# Minibinder mutants against ribosomal protein S6

The target was 30S ribosomal protein S6 from Acidaminococcaceae.

Target sequence: MDLNYEMMYIVKPAEQEISKQVNAKLEKVIDDNGGRIKDVDYWGERKLAYEIHGFSRGIYVLLVFKGSQTVIKELDRVAKLTDEILRHMIIRKGY

Starting binder sequence: MYSEEEKEKYEEIAFALVQAGLEAYHGDFKNKELKELAKAVKGMSFDEFVDEAVDNYDELKAVLEKVRASQ

Predicted structure:
């Protein structure tokens, strides 16, 4: 059963193209595991409220998709292994 | 209903809550102040962070300042 999810993540400060490449990698994971991308929202580079690994700025991205638990497990695994991603979280939308 | 100045201060707290939520998801807490902030946001969506920032501004601002001081 496919559910609606959001993934919020922070990318290290970089050229705009890098954050798009990171997102394309995550979108491919979702697609390869039977999910469907619904929207991507780039909030841009912002000052972090407090430092993460010595970074004071980061690029916030909101990725909206539909998928099963298979997508969530693989997306979470890949995000953890992606050096450019400082932090991420995946939230189920509604019930 | 909020002035531009008020929007900016609530945004500061709301983004701190988003960042704390990301830290809570990660599960790697290095100090008590960060853990306290992360507990406040457990289970929240982004929409809920703004409401929380408005409703609890003074308390959350104080916690955020402790987190910043502890780094």

All structures and outcomes here were computed, not measured.

## Helix 1 and the target's strands

Mutant 1 had serine in place of Tyr25 and glutamate in place of His26, both in binder helix 1. Tyr25 had hydrogen-bonded to target Asp76 and rested on His88, Met89 and Ile90, while His26 lay against target Arg87. The model expected binding to fall sharply, and the starting design remained the running best. No reliable pose emerged; losing the tyrosine's ring and reach was one plausible cause.

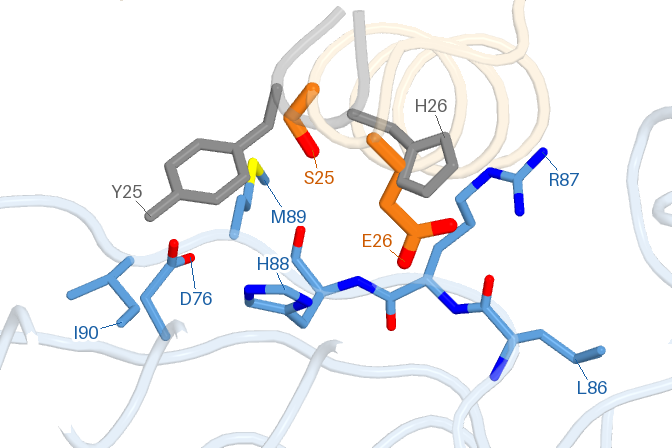
Serine in place of Tyr25 and glutamate in place of His26, overlaid on the earlier pose near target Asp76, Arg87 and His88, with old side chains gray, new ones orange and target residues blue. In every panel, a dashed line is a polar contact in that particular model; the text follows the consensus of the predictions, so the two can differ.

Mutant 2 had valine in place of Ala20, whose backbone had hydrogen-bonded to target Tyr50, and methionine in place of Leu22, which had touched target Met8, Ile10, Arg87, His88 and Met89. The pair left the predicted hold far tighter, and this became the running best. Met22 kept those partners and added target Tyr9, while Val20 only grazed target Tyr50. The longer, flexible methionine may have fitted the strands better, though neither mutation was tested alone.

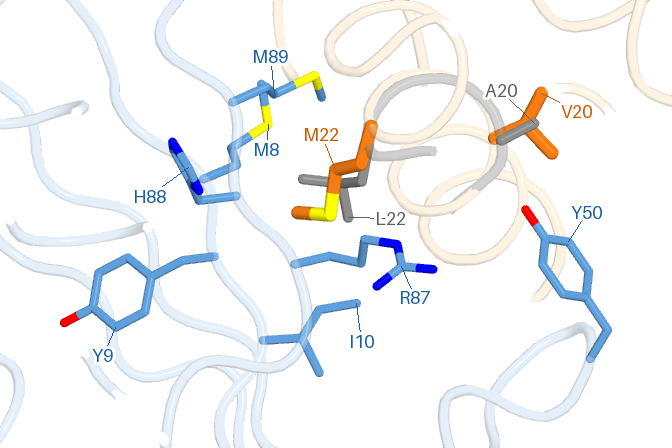
Valine in place of Ala20 and methionine in place of Leu22, with target Met8, Tyr9, Ile10, Tyr50 and Met89.

Mutant 3 had valine in place of Gln19 and, in a binder loop, tyrosine in place of Ser45. Gln19 had nestled among target Leu48, Ala49, Tyr50 and Ile52, hydrogen-bonding to that loop's backbone; Ser45 had brushed target Glu6, Met8 and Ile91. Recognition of the target was predicted to deteriorate severely. The binder could not be placed with confidence. Valine's side chain cannot form hydrogen bonds, a likely cost, and tyrosine may have added crowding.

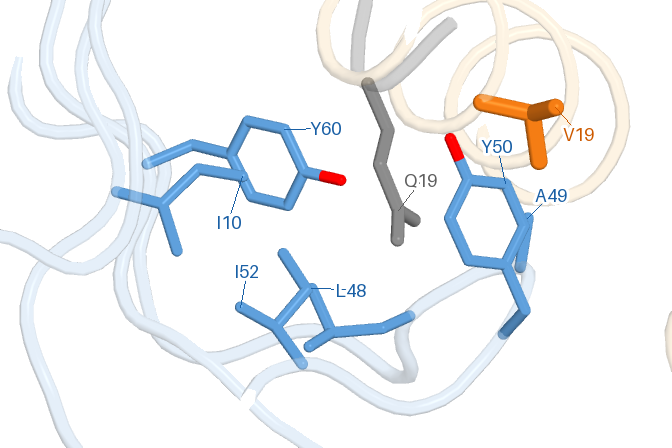
Valine in place of Gln19, overlaid on the earlier pose near target Leu48, Ala49 and Tyr50.

Mutant 4 had leucine in place of Glu23 and, in helix 3, tryptophan in place of Phe46. Glu23 had touched target Tyr50 and formed a salt bridge with Arg87; Phe46 had met target Met8 and Trp43, its backbone hydrogen-bonding to Glu6. The modelled binder became far less sticky toward the target. Its pose was uncertain, but the lost charge or the bulkier ring could have been responsible.

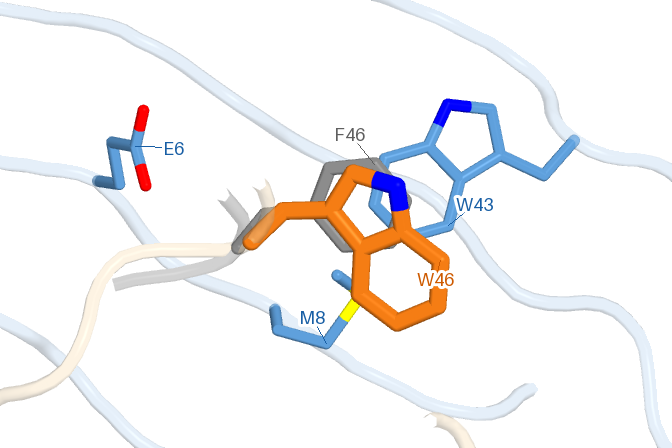
Tryptophan in place of Phe46, with target Glu6, Met8 and Trp43.

Mutant 5 had glutamate in place of Phe15 and leucine back in place of Met22. Phe15 had lain against target Trp43, Arg46 and Tyr60, and Met22 across the strands bearing target Met8 and Met89. With these mutations, predicted affinity fell steeply. Glu15 formed a salt bridge with target Arg46 but gave up the aromatic packing, and Leu22 missed target Tyr9. The charge pair apparently could not repay the lost nonpolar contact.

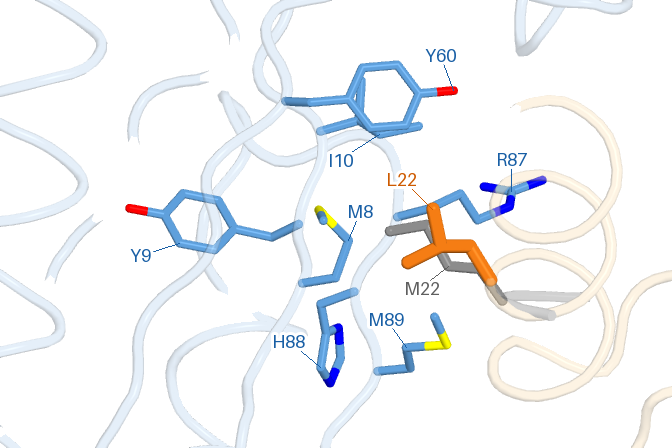
Leucine in place of Met22, with target Met8, Tyr9, Ile10 and Met89.

Mutant 6 had glutamine in place of Glu23, the partner of target Arg87, and histidine in place of Met44, a loop residue that had skimmed target Met8 and Ile91. The model expected a large drop in binding. Gln23 hydrogen-bonded to target Tyr50 but had no salt bridge, His44 only brushed target Ile91, and binder Phe49 left target Met8. Both lost charge and thinner packing may have mattered.

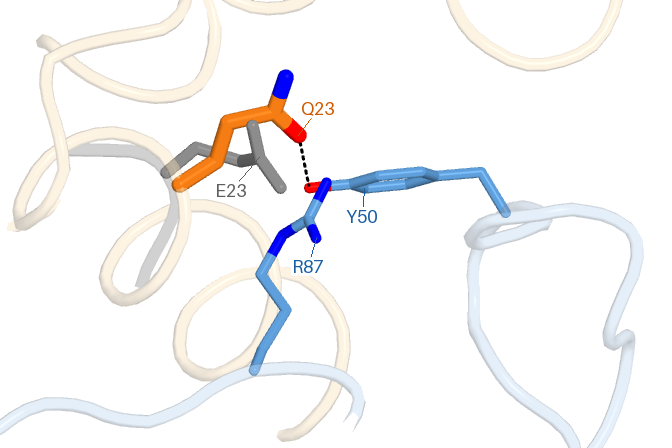
Glutamine in place of Glu23, with target Tyr50 and Arg87.

## In and around the target's Tyr50 loop

Mutant 7 had tyrosine in place of Phe15, beside target Trp43, Arg46 and Tyr60, and lysine in place of Arg68, which had reached from helix 3 to hydrogen-bond with the backbone of target Ala49. These left the computed hold looser than the running best's. Tyr15 kept the packing and added a hydrogen bond to target Arg46. Lys68 lost the backbone bond while staying near the like charge of target Lys47, perhaps outweighing any gain.

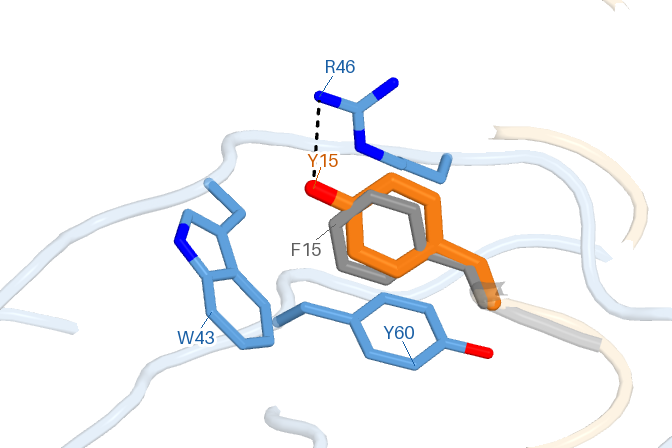
Tyrosine in place of Phe15, with target Trp43, Arg46 and Tyr60.

Mutant 8 had tyrosine in place of Val20 and valine in place of Gly21, which had lightly touched target Tyr50 and Met89, respectively. Predicted recognition deteriorated greatly. Both new side chains packed against those partners, but binder Val18 lost target Met8 and Tyr60, and binder Met22 lost target Tyr9. The added bulk may have shifted helix 1 off the strands.

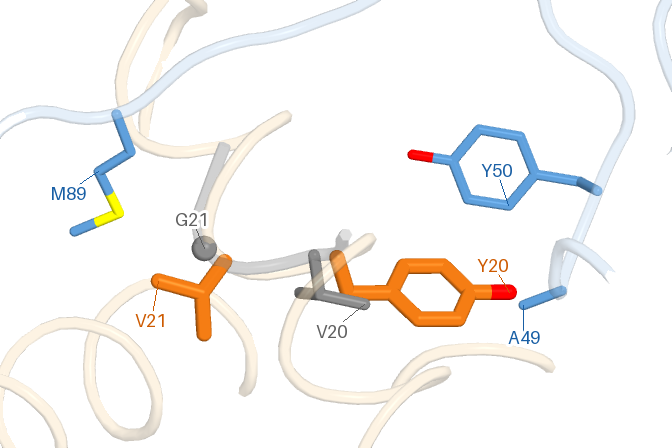
Tyrosine in place of Val20 and valine in place of Gly21, with target Ala49, Tyr50 and Met89.

Mutant 9 had serine in place of Gln19, which had bonded to the target loop's backbone, and threonine in place of Val20, at the edge of target Tyr50. In the model, these rendered the binder much less sticky. No dependable pose resulted; serine was probably too short to replace the glutamine's hydrogen bonds.

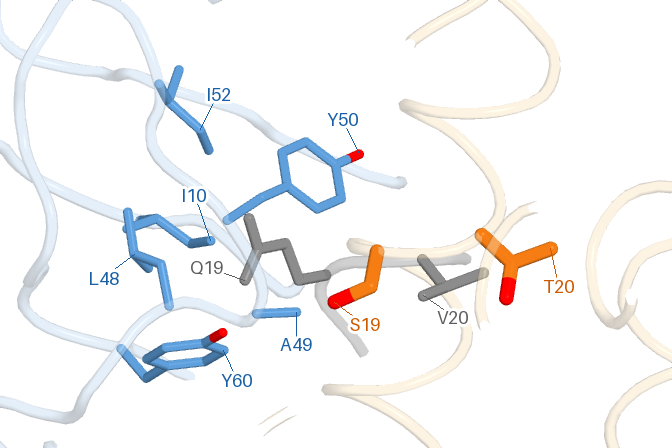
Serine in place of Gln19 and threonine in place of Val20, with target Ala49, Tyr50 and Ile52.

Mutant 10 also had serine in place of Gln19, now with phenylalanine in place of Leu34, a helix 2 residue resting on target Tyr50. Computed affinity fell a long way. Phe34 still met that tyrosine, but Ser19 only skimmed target Ala49, Tyr50 and Tyr60, without hydrogen bonds. This pointed toward the serine, though it did not isolate it.

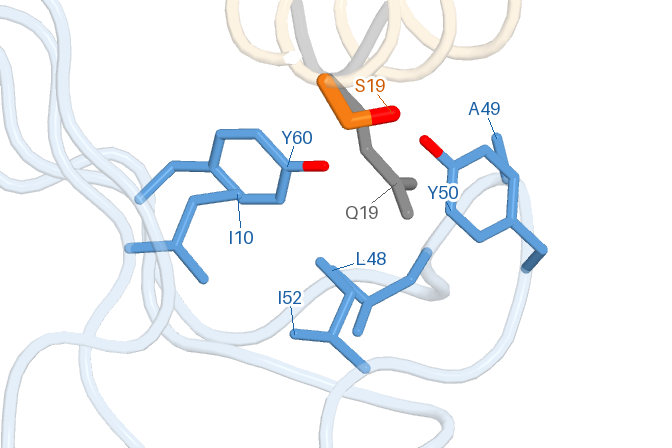
Serine in place of Gln19, with target Ala49, Tyr50 and Tyr60.

Mutant 11 had alanine in place of Gln19 and leucine in place of Tyr25, which had hydrogen-bonded to the target's loop and its Asp76, respectively. The model expected far weaker binding. It settled on no trustworthy pose, plausibly because neither replacement could supply those polar contacts.

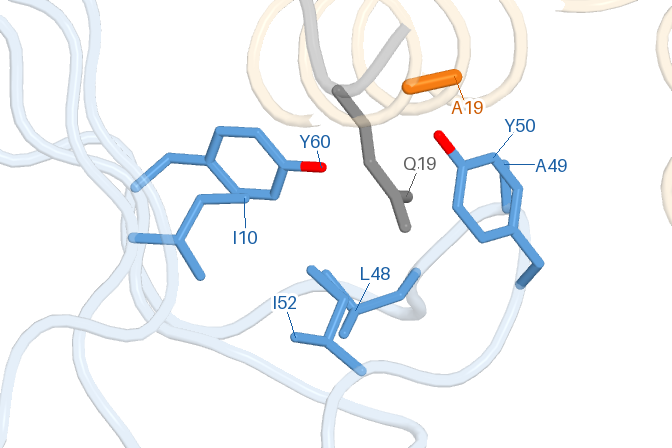
Alanine in place of Gln19, overlaid on the earlier pose near target Leu48, Ala49 and Tyr50.

## The flanks at target Arg46 and Arg87

Mutant 12 had glutamate in place of Phe15, the ring against target Trp43, Arg46 and Tyr60, and aspartate in place of Glu23, which had paired with target Arg87. The predicted hold became much looser. The pose was unresolved, but the ring's packing was presumably missed, and aspartate offered the same charge with less reach.

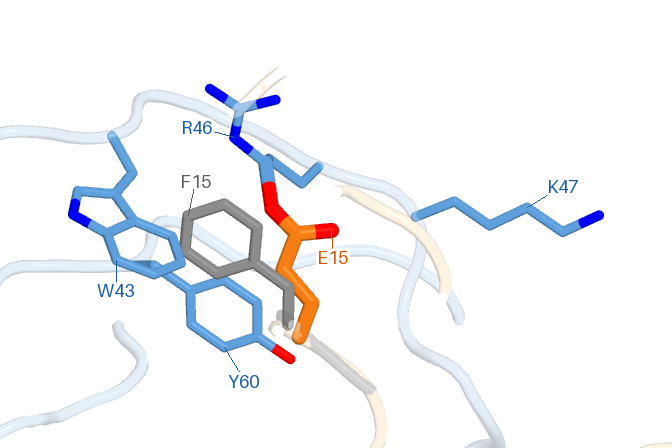
Glutamate in place of Phe15, with target Trp43, Arg46 and Tyr60.

Mutant 13 had phenylalanine in place of Ala16, which had scarcely reached target Ala49, and asparagine in place of His26, which had hydrogen-bonded to the backbone of target His88. Recognition was predicted to improve, making this the running best. Phe16 covered target Ala49 and Tyr50, while Asn26 kept the backbone bond and added one to the His88 side chain. Binder Glu23 gained a hydrogen bond to target Tyr50, although some contacts with target Tyr60 and Ile52 lapsed. Either mutation, or both, could have helped.

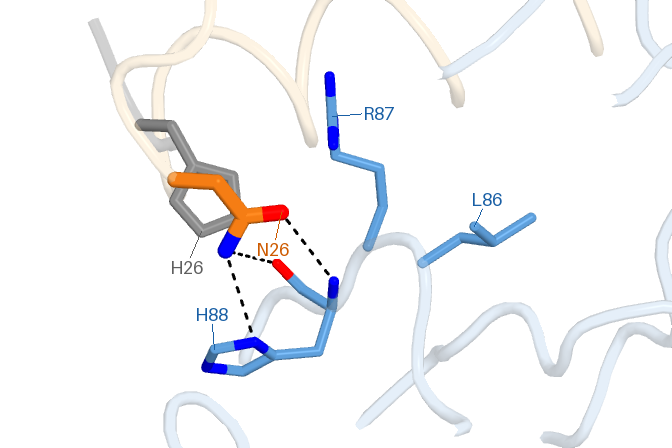
Asparagine in place of His26, with target Leu86, Arg87 and His88.

Mutant 14 had glutamine in place of Asn26, the partner of target His88, and isoleucine in place of Asp28, a loop residue salt-bridged to target Arg87. The modelled binder became stickier, and both mutations were carried forward. Gln26 kept only the backbone hydrogen bond but packed against target Arg87 and His88. Ile28 also leaned on that arginine, and binder Val20 settled onto target Tyr50. Packing along the arginine's long side chain apparently more than replaced the lost polar contacts.

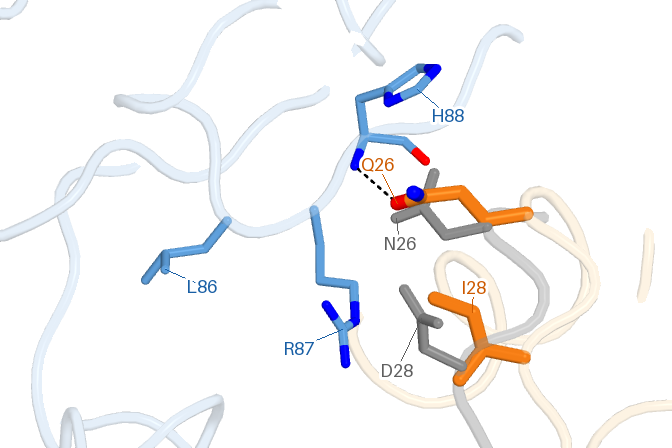
Glutamine in place of Asn26 and isoleucine in place of Asp28, with target Arg87 and His88.

## Helix 3 alongside helix 1

Mutant 15 had methionine in place of Phe15, still against target Trp43, Arg46 and Tyr60, and glutamine in place of Phe49, which had rested on target Met89. Predicted affinity fell. Met15 kept both aromatic partners but lost target Arg46, and Gln49 hardly reached target Met89. The rings had probably covered these surfaces more fully.

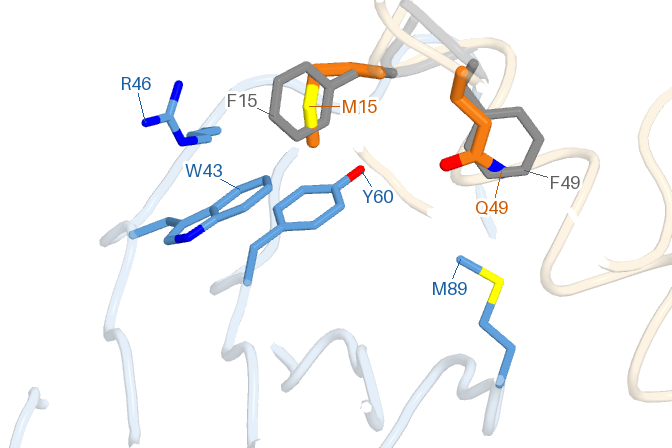
Methionine in place of Phe15 and glutamine in place of Phe49, with target Trp43, Arg46, Tyr60 and Met89.

Mutant 16 had alanine in place of Glu23, by then packed against and hydrogen-bonded to target Tyr50, and aspartate in place of Phe46, which had touched target Met8 and Trp43. The model expected binding to drop heavily. No credible pose appeared. Alanine could not keep the hydrogen bond, and a charge probably suited the nonpolar patch poorly.

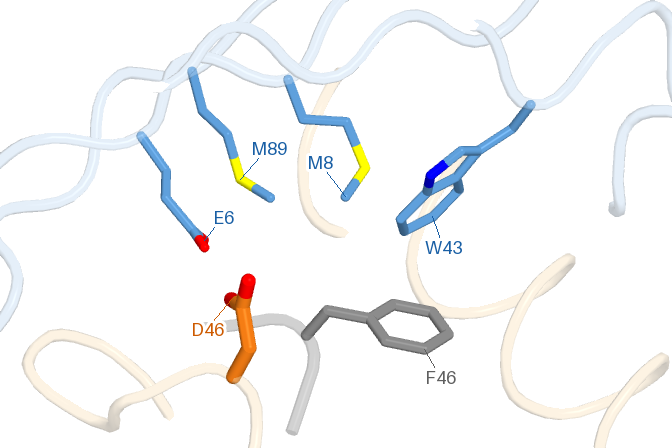
Aspartate in place of Phe46, overlaid on the earlier pose near target Glu6, Met8 and Trp43.

## The whole interface

Mutant 14 was the overall best, with predicted binding far above the start. It differed by Phe16, Val20, Met22, Gln26 and Ile28.

Final binder sequence: MYSEEEKEKYEEIAFFLVQVGMEAYQGIFKNKELKELAKAVKGMSFDEFVDEAVDNYDELKAVLEKVRASQ

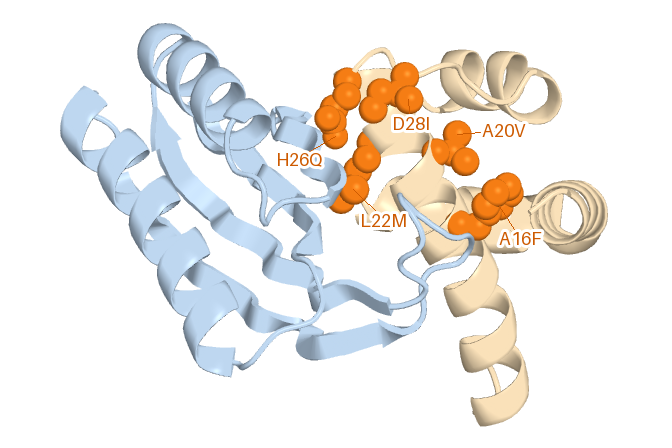
The final complex, with the target pale blue, the binder pale orange and side chains that differ from the start as orange spheres.

Because mutations came in pairs, preferences at single positions remained inferences. The predictions favored a binder whose helix 1 spanned the target's strands and its Tyr50 loop. Toward the strands, they favored phenylalanine at 15 against target Trp43 and Tyr60, methionine at 22 by target Met8 and Met89, and tyrosine at 25 reaching target Asp76, supported by phenylalanines at 46 and 49. Toward the loop, they favored glutamine at 19 for hydrogen bonds to the target's backbone, a ring at 16, a modest nonpolar side chain at 20 and glutamate at 23. Around target Arg87, they preferred packing by glutamine at 26 and isoleucine at 28.

The predictions disfavored shortening binder residues 19 or 25, neutralizing or shortening 23, replacing the rings at 15 or 46 with acids, and enlarging 20 and 21 together.